# Residue Changes in a Minibinder for a BLUF Domain-Containing Protein

The target is a BLUF domain-containing protein from an unclassified Methyloligella.

Target sequence: MALFRLAYISTSTINGSPEDHRRELGAILLSARTNNEKAQITGALLATKDRFTQVLEGDRVAVEQTYARIAANPRHKDLTLLLAEEIQKREFPQWSMAYIDPTHTAEQAVAEVAQGLPVAGGASKLRGLLAMMADMVSEEKAPDVKTNAA

Starting minibinder, 66 residues: SEIEKLNEKLQKAIKNRKEKGALKKAEELLKELRKYAKETKDEQVKNILEGMIYIAETVRYEIKNQ

In silico complex, binder last:
Amino acid sequence: MALFRLAYISTSTINGSPEDHRRELGAILLSARTNNEKAQITGALLATKDRFTQVLEGDRVAVEQTYARIAANPRHKDLTLLLAEEIQKREFPQWSMAYIDPTHTAEQAVAEVAQGLPVAGGASKLRGLLAMMADMVSEEKAPDVKTNAA
Amino acid sequence: SEIEKLNEKLQKAIKNRKEKGALKKAEELLKELRKYAKETKDEQVKNILEGMIYIAETVRYEIKNQ
């Protein structure tokens, strides 16, 4: 089976206190990690104040089914698919869903993806963001379990 | 662009899936998506459109089974 990658950007609809945001993000991560392990999907999630950016890697059918389920989630809107490609190698092979704490630089990169629409401009900036996400994940020594996903 | 317009229609279909007429709009969107996916020669664009088709089919299924 060919290995496949999807990546998207969306607008968060999580409202409320910082505690509400942490709780909702934790639920998202727990569900994603559970489902991705079953489907042999790997990936990463970058959640900034206003946006989700996520990459998914795995079997094409499994990735597309997972993407459809994610797109129906009410915790975000305006989901825009920016990358859909066959790949030779996973970028996040050790992670059912790596969570990436946003830095100022990561927030700027996400904003540039959003401003780079239409798809061709956004796709170019998304590849730079994915490289940054991969670097941030590789610099961490342990799986990201620092969220409130427990 | 045409992909941007189709994405806007898809996001509206997701948002409005419980409204009257949602099924008809989802089916019209699917026809439009399938047409452009068959017409494009750009493989990246085609893959993106096929992803949108999968989502729209999921939305249609949910509407039918409410």

Every structure here is a computer prediction, and every change in binding is a model's estimate from those predicted interfaces; nothing was measured.

## Trial 1: N7Q and G51A

Two changes are made together in the binder: N7Q in helix 1 and G51A in helix 3. The starting design has no pose the model trusts, so neither N7 nor G51 can be assigned any contacts.

The double change is a far better predicted binder, and both residues are carried forward. The pose is now confident. Q7 lies against the target's T80 and L81, and its side chain hydrogen-bonds to the backbone of L81. A51 makes only slight contact with F4, L6, R60, E64, L81 and A84. The longer polar side chain at 7 probably helps by reaching that backbone, but the trial can't separate the two changes.

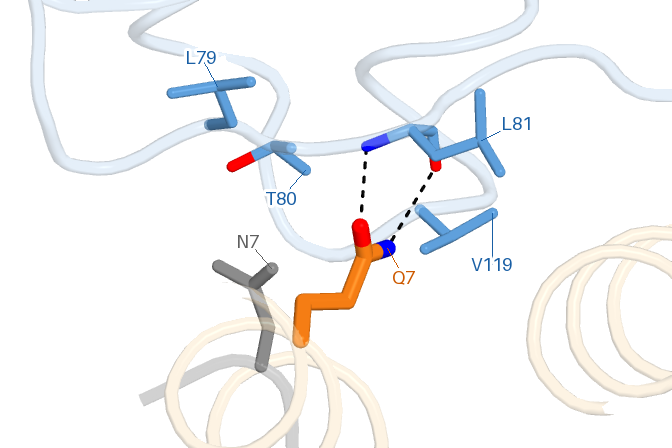
N7Q in the binder, with the old side chain gray, the new one orange, and the target's L79, T80, L81 and V119 blue. Only one of the repeated predictions is pictured each time, with dashes for its possible hydrogen bonds; only those that persist from model to model count as bonds in the text.

## Trial 2: M52L

M52, in the binder's helix 3, grazes the target's L81. The change swaps one hydrophobic side chain for another.

The variant is computed to be neutral, so M52 stays in the incumbent. L52 sits more firmly on L81, yet the prediction hardly moves, perhaps because the two side chains are so alike in size and character.

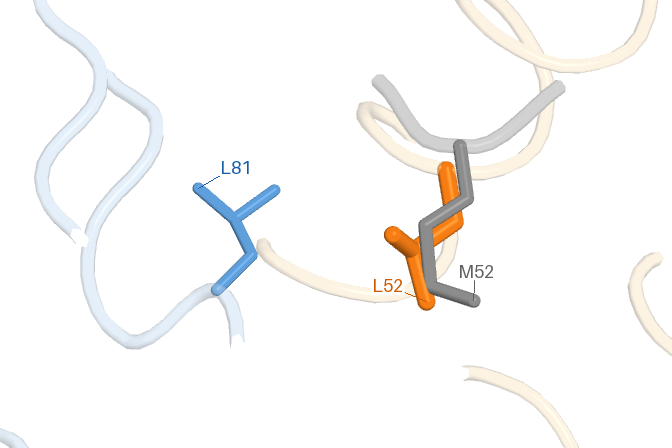
M52L in the binder, beside the target's L81.

## Trial 3: Q7L and A51G

Here Q7, with its packing on T80 and L81 and its hydrogen bond to the backbone of L81, becomes leucine. At the same time A51, which has light contacts around F4 and R60, returns to glycine.

The pair is a far poorer predicted binder, and the incumbent keeps Q7 and A51. The confident pose is lost, so no new contacts can be read. Leucine can't make the side-chain hydrogen bond that Q7 made, a likely part of the loss, though A51G may share in it.

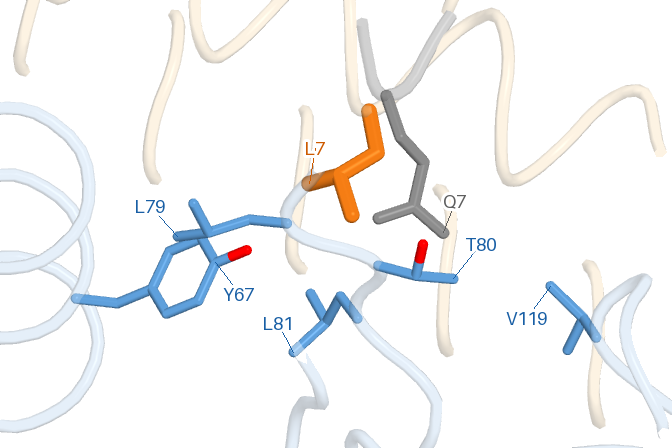
Q7L laid onto the earlier design's pose, near the target's Y67, L79, T80, L81 and V119.

## Trial 4: E4D and E50R

E4, in helix 1, packs against the target's P118. E50, in helix 3, lies at the edge of the target's R60. The first change shortens an acid; the second reverses a charge.

Together they are computed to be unfavorable, and neither is kept. D4 still rests on P118, and R50 still lies near R60. Placing a positive charge near the positive R60 is a plausible cause, but the changes were not tried apart.

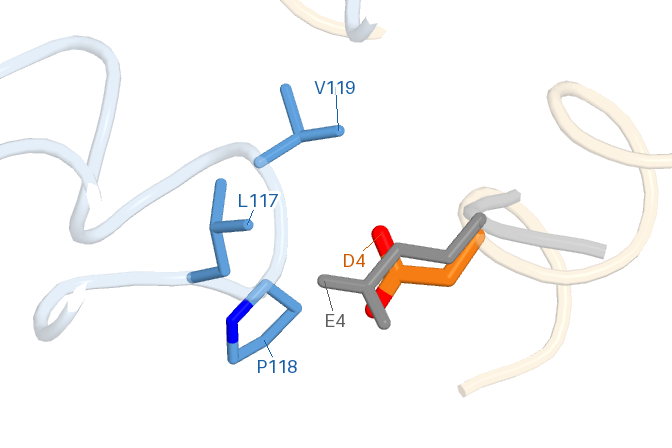
E4D in the binder, with the target's L117, P118 and V119.

## Trial 5: K15I and I55Y

K15, in helix 1, packs on the target's A72, while I55, in helix 3, packs on E64 and Y67. The first change removes a charge, and the second replaces an aliphatic side chain with a larger aromatic one.

This variant is a far poorer predicted binder, and the incumbent is unchanged. With no trustworthy pose, the contacts can't say which change does the harm. Tyrosine's extra bulk at 55 is one possibility.

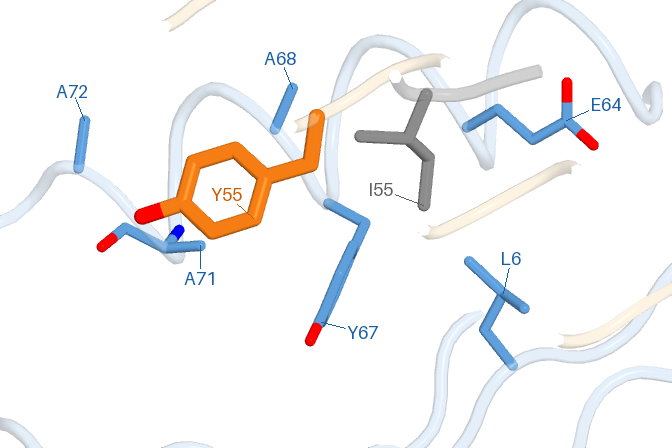
I55Y in the binder, near the target's L6, E64, Y67, A68, A71 and A72.

## Trial 6: K15R

The same K15, resting on the target's A72, is now changed alone, and its positive charge is kept.

The result is a better predicted binder, and R15 joins the incumbent. Its side chain hydrogen-bonds to the backbone of A71, N73 and H76. Elsewhere, the binder's I48 gains packing on L83 and A84 but gives up V119. Arginine can form more hydrogen bonds than lysine, which probably suits the exposed backbone here.

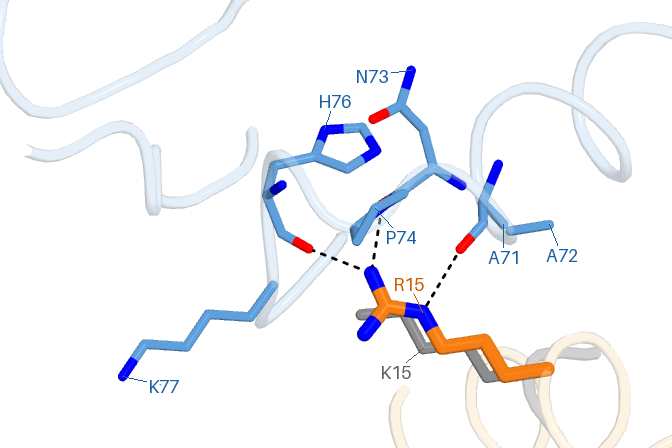
K15R in the binder, with the target's A71, A72, N73, P74, H76 and K77.

## Trial 7: I3V and Q7L

I3, in helix 1, packs on the target's V119, and the change trims it slightly. Q7 again becomes leucine, giving up its hydrogen bond to the backbone of L81.

The pair is computed to be strongly unfavorable, and I3 and Q7 remain. Once more the confident pose disappears. Leucine at 7 has now coincided with this loss beside two different partners, which makes the missing polar group a stronger suspect, though still not an isolated one.

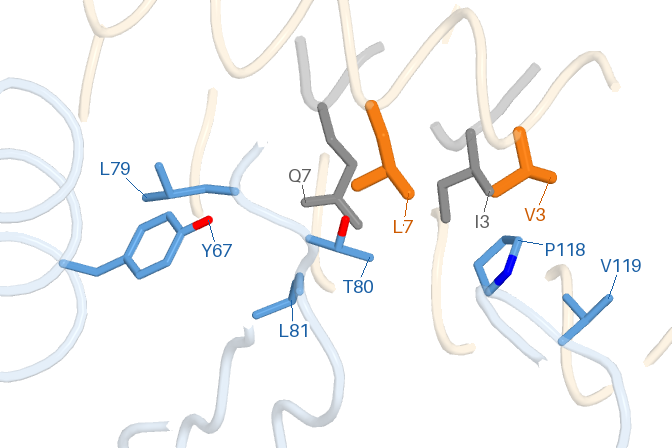
I3V and Q7L in the binder, near the target's Y67, L79, T80, L81, P118 and V119.

## Trial 8: N47W

N47, in helix 3, makes slight contact with the target's A84. The change installs a large aromatic ring.

It makes a poorer predicted binder, and N47 is retained. W47 does pack on F4, A84 and E86, but I48 loses its packing on A84. The bulky ring may gain its contacts at a neighbor's expense.

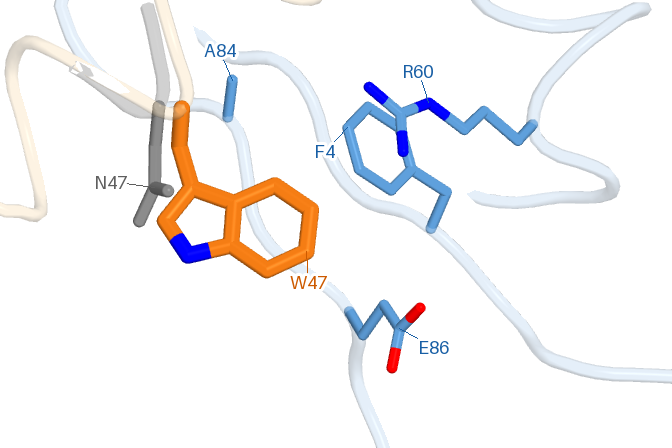
N47W in the binder, with the target's F4, R60, A84 and E86.

## Trial 9: Q44N

Q44, in helix 3, lightly touches the target's A120, A123 and R127. Asparagine keeps the amide on a shorter side chain.

The prediction is essentially level with the incumbent, which keeps Q44. The side chain of N44 hydrogen-bonds to the backbone of L82 and A84 and packs on L83, and N47 gains a hydrogen bond to the backbone of A84 and packing on that residue. Meanwhile V45 loses V119 and I48 loses L83. The gains and losses may cancel.

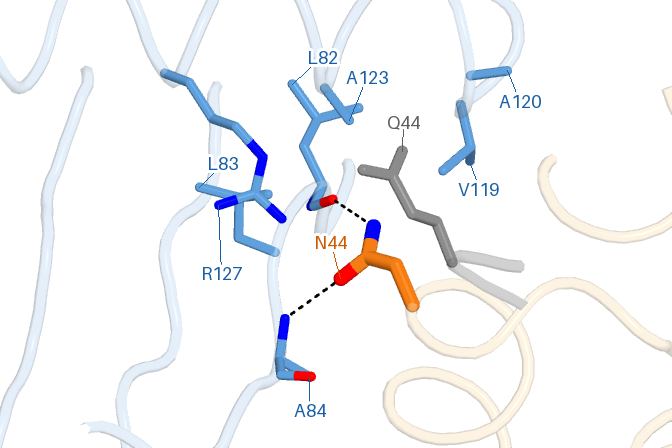
Q44N in the binder, with the target's L82, L83, A84, V119, A120, A123 and R127.

## Trial 10: Y54R

Y54, in helix 3, packs on the target's V61 and E64. The change trades an aromatic ring for a long, positively charged side chain.

It is a far better predicted binder, and R54 is carried forward. R54 forms a salt bridge with E64 and packs on both E64 and R60. It also sits close to the like charge of R60, a cost that the attraction to E64 presumably outweighs.

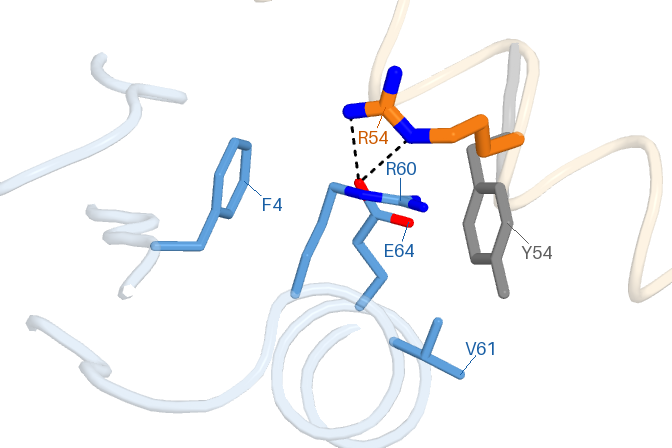
Y54R in the binder, with the target's F4, R60, V61 and E64.

## Trial 11: D42S

D42 lies in a binder loop and has no steady contact with the target. Serine is smaller and uncharged.

The change is computed to be neutral, and D42 stays. S42 touches nothing on the target either, which fits the result. Q11 picks up a hydrogen bond to the backbone of H76, without visible benefit.

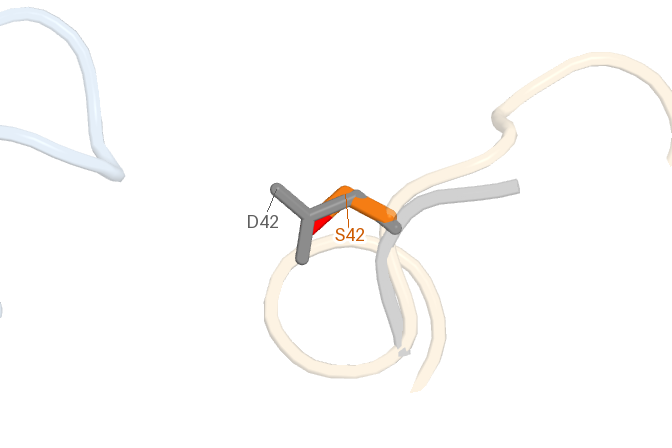
D42S in the binder, with no target residue close enough to be drawn.

## Trial 12: R15H

R15 hydrogen-bonds to the backbone of the target's A71, N73 and H76. Histidine is shorter and carries less positive charge.

As a predicted binder the variant is about equal to the incumbent, which keeps R15. H15 only brushes A72. However, S1 gains packing on P118, and Q11 gains hydrogen bonds to the backbone of H76 and L79, which may make up the difference.

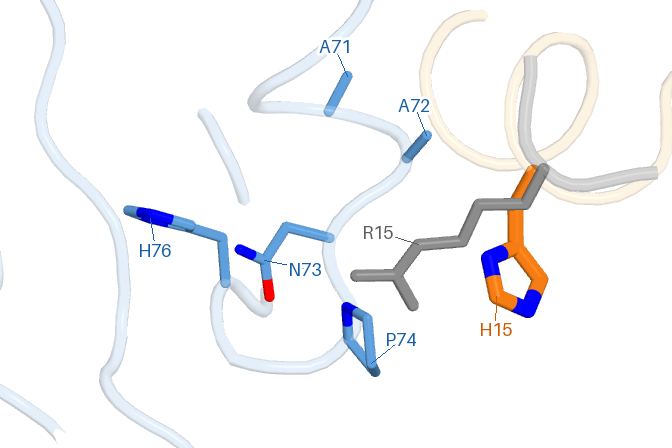
R15H in the binder, with the target's A71, A72, N73, P74 and H76.

## Trial 13: E4Q

E4 packs on the target's P118. Glutamine is nearly the same size but has no charge.

No real difference is predicted, and E4 remains. Q4 leaves P118 and lightly touches T80, while S1 takes up packing on P118. The charge at 4 therefore seems to matter little.

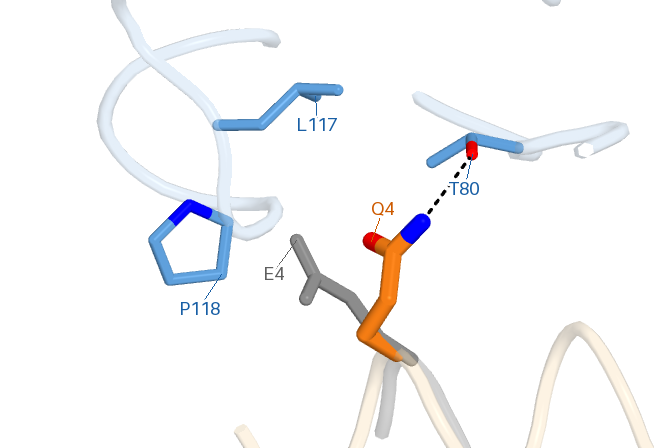
E4Q in the binder, with the target's T80, L117 and P118.

## Trial 14: Q11L and V45A

Q11, in helix 1, packs on the target's A71 and L79 and hydrogen-bonds to the backbone of A71. V45, in helix 3, packs on V119. One change removes a polar group, the other trims a hydrophobic side chain.

The pair is computed to be neutral, and neither is adopted. L11 still packs on A71 and L79, but A45 has no steady contact. The contacts alone would suggest a loss, and they don't explain why none is predicted.

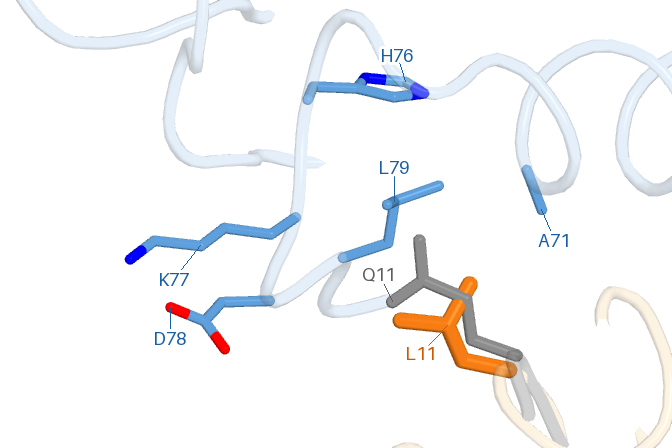
Q11L in the binder, with the target's A71, H76, K77, D78 and L79.

## Trial 15: Q11L and N47G

Q11L returns, this time with N47G, which strips the side chain from a residue that only skims the target's A84.

Again the prediction stays level, and the incumbent stands. L11 keeps A71 but not L79, and G47 still skims A84. The hydrogen bond from Q11 appears to add little to the computed binding.

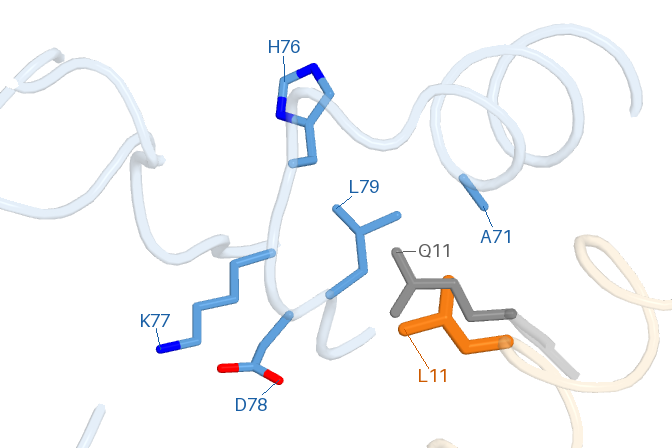
Q11L in the binder, with the target's A71, H76, K77, D78 and L79.

## Trial 16: A13V and A56S

A13 in helix 1 and A56 in helix 3 both lack steady contact with the target. One becomes slightly larger, the other slightly polar.

The variant is about as good a predicted binder as the incumbent, which is kept. V13 and S56 make no steady contact either, in keeping with the flat result.

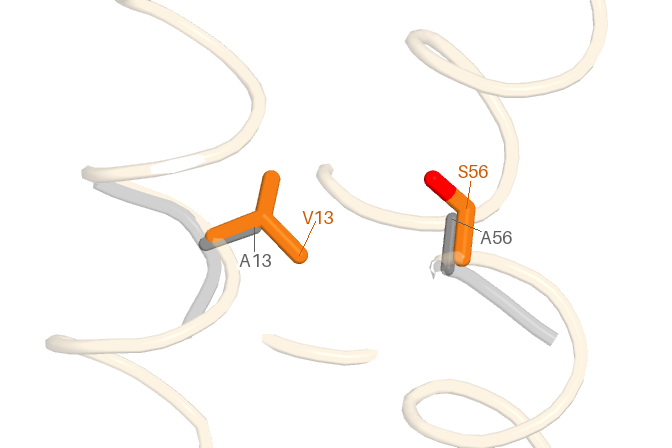
A13V and A56S in the binder, with no target residue close enough to be drawn.

## Trial 17: N47G

Now N47G is made alone, at the position that lightly touches the target's A84.

Predicted binding is unchanged, and N47 stays. G47 makes the same slight contact, so the asparagine side chain seems to contribute little.

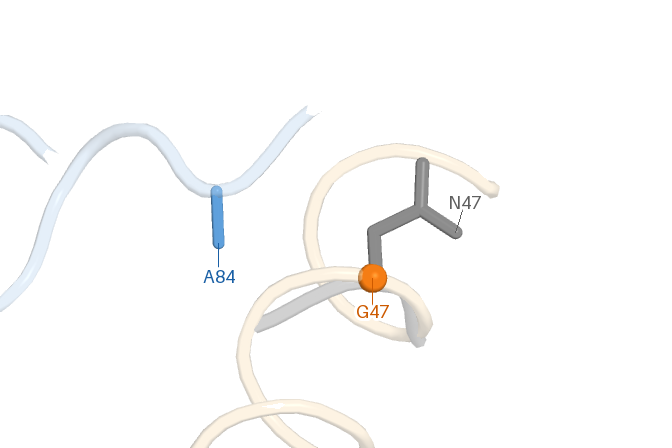
N47G in the binder, beside the target's A84.

## Trial 18: L10F and N47G

L10, in helix 1, has no steady contact with the target, and N47 has its slight one with A84. Phenylalanine adds an aromatic ring at 10.

The pair is computed to be neutral and is not carried forward. F10 packs on Y67, and Q11 gains a hydrogen bond to the backbone of L79, but E4 loses P118. The new aromatic contact may be offset by that loss.

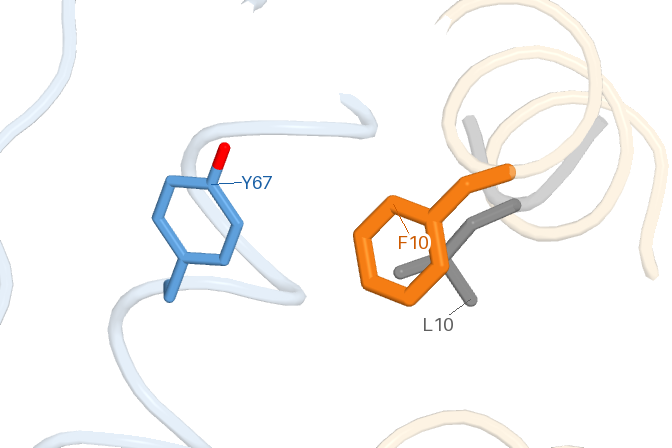
L10F in the binder, beside the target's Y67.

## Trial 19: R17K

R17, in a binder loop, has no steady contact with the target. Lysine preserves the positive charge.

The two are predicted to bind about equally, and R17 stays. K17 touches nothing either, so there is little for the change to alter.

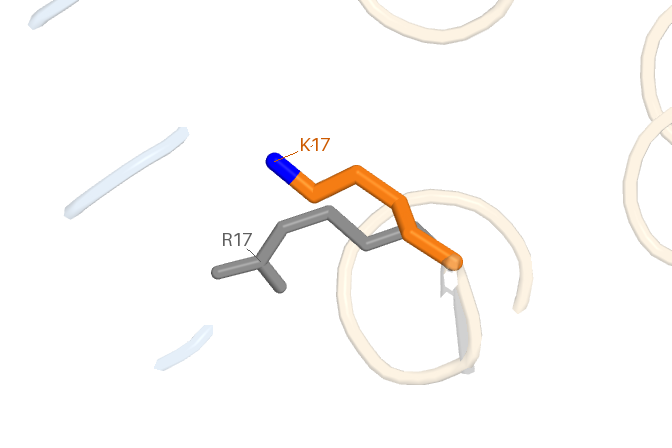
R17K in the binder, with no target residue close enough to be drawn.

## The Final Design

The best design is the incumbent set in trial 10, which carries N7Q, G51A, K15R and Y54R. It is a far better predicted binder than the starting design, and its modelled interface is confident.

Final minibinder: SEIEKLQEKLQKAIRNRKEKGALKKAEELLKELRKYAKETKDEQVKNILEAMIRIAETVRYEIKNQ

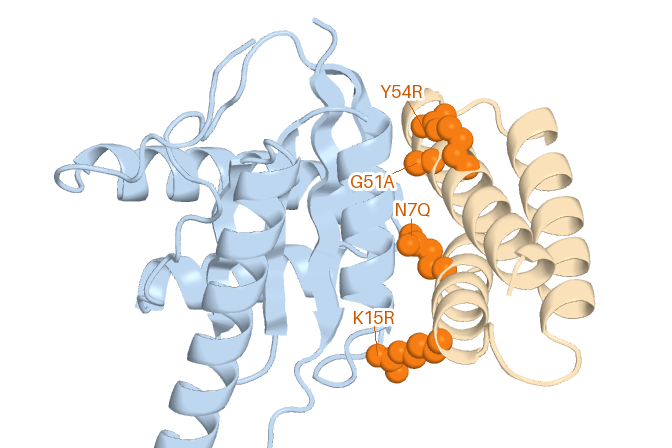
The whole final complex, with the target pale blue, the binder pale orange, and the side chains that differ from the start shown as orange spheres.

## What This Target Wants from a Binder

The predictions favor a two-helix interface with polar or charged side chains at a few key points and aliphatic ones between them.

Position 54 gives the clearest lesson: arginine, changed alone, is strongly favored over tyrosine, probably because it pairs with the target's E64. At 15, arginine is favored over lysine, but histidine does about as well as arginine, so the backbone hydrogen bonds there are helpful rather than essential. At 7, glutamine is favored, reaching the backbone of L81. Leucine there coincided with a lost pose twice, each time beside another change, so the case is strong but not closed.

Aliphatic side chains fill the space between: I3 and V45 on V119, I14 on A68 and A72, I48 on L81, L82 and V119, and I55 on E64 and Y67. I14 and I48 were never varied, I3 and I55 changed only alongside others, and V45 tolerated trimming in a pair.

The predictions advise against tryptophan at 47, where glycine is harmless. They also urge caution about a positive charge at 50, near R60, though that change was not isolated. Positions away from the target, such as 17 and 42, can vary with little predicted effect. More contacts do not by themselves mean better predicted binding: what counts is a side chain that suits its neighbors without displacing others.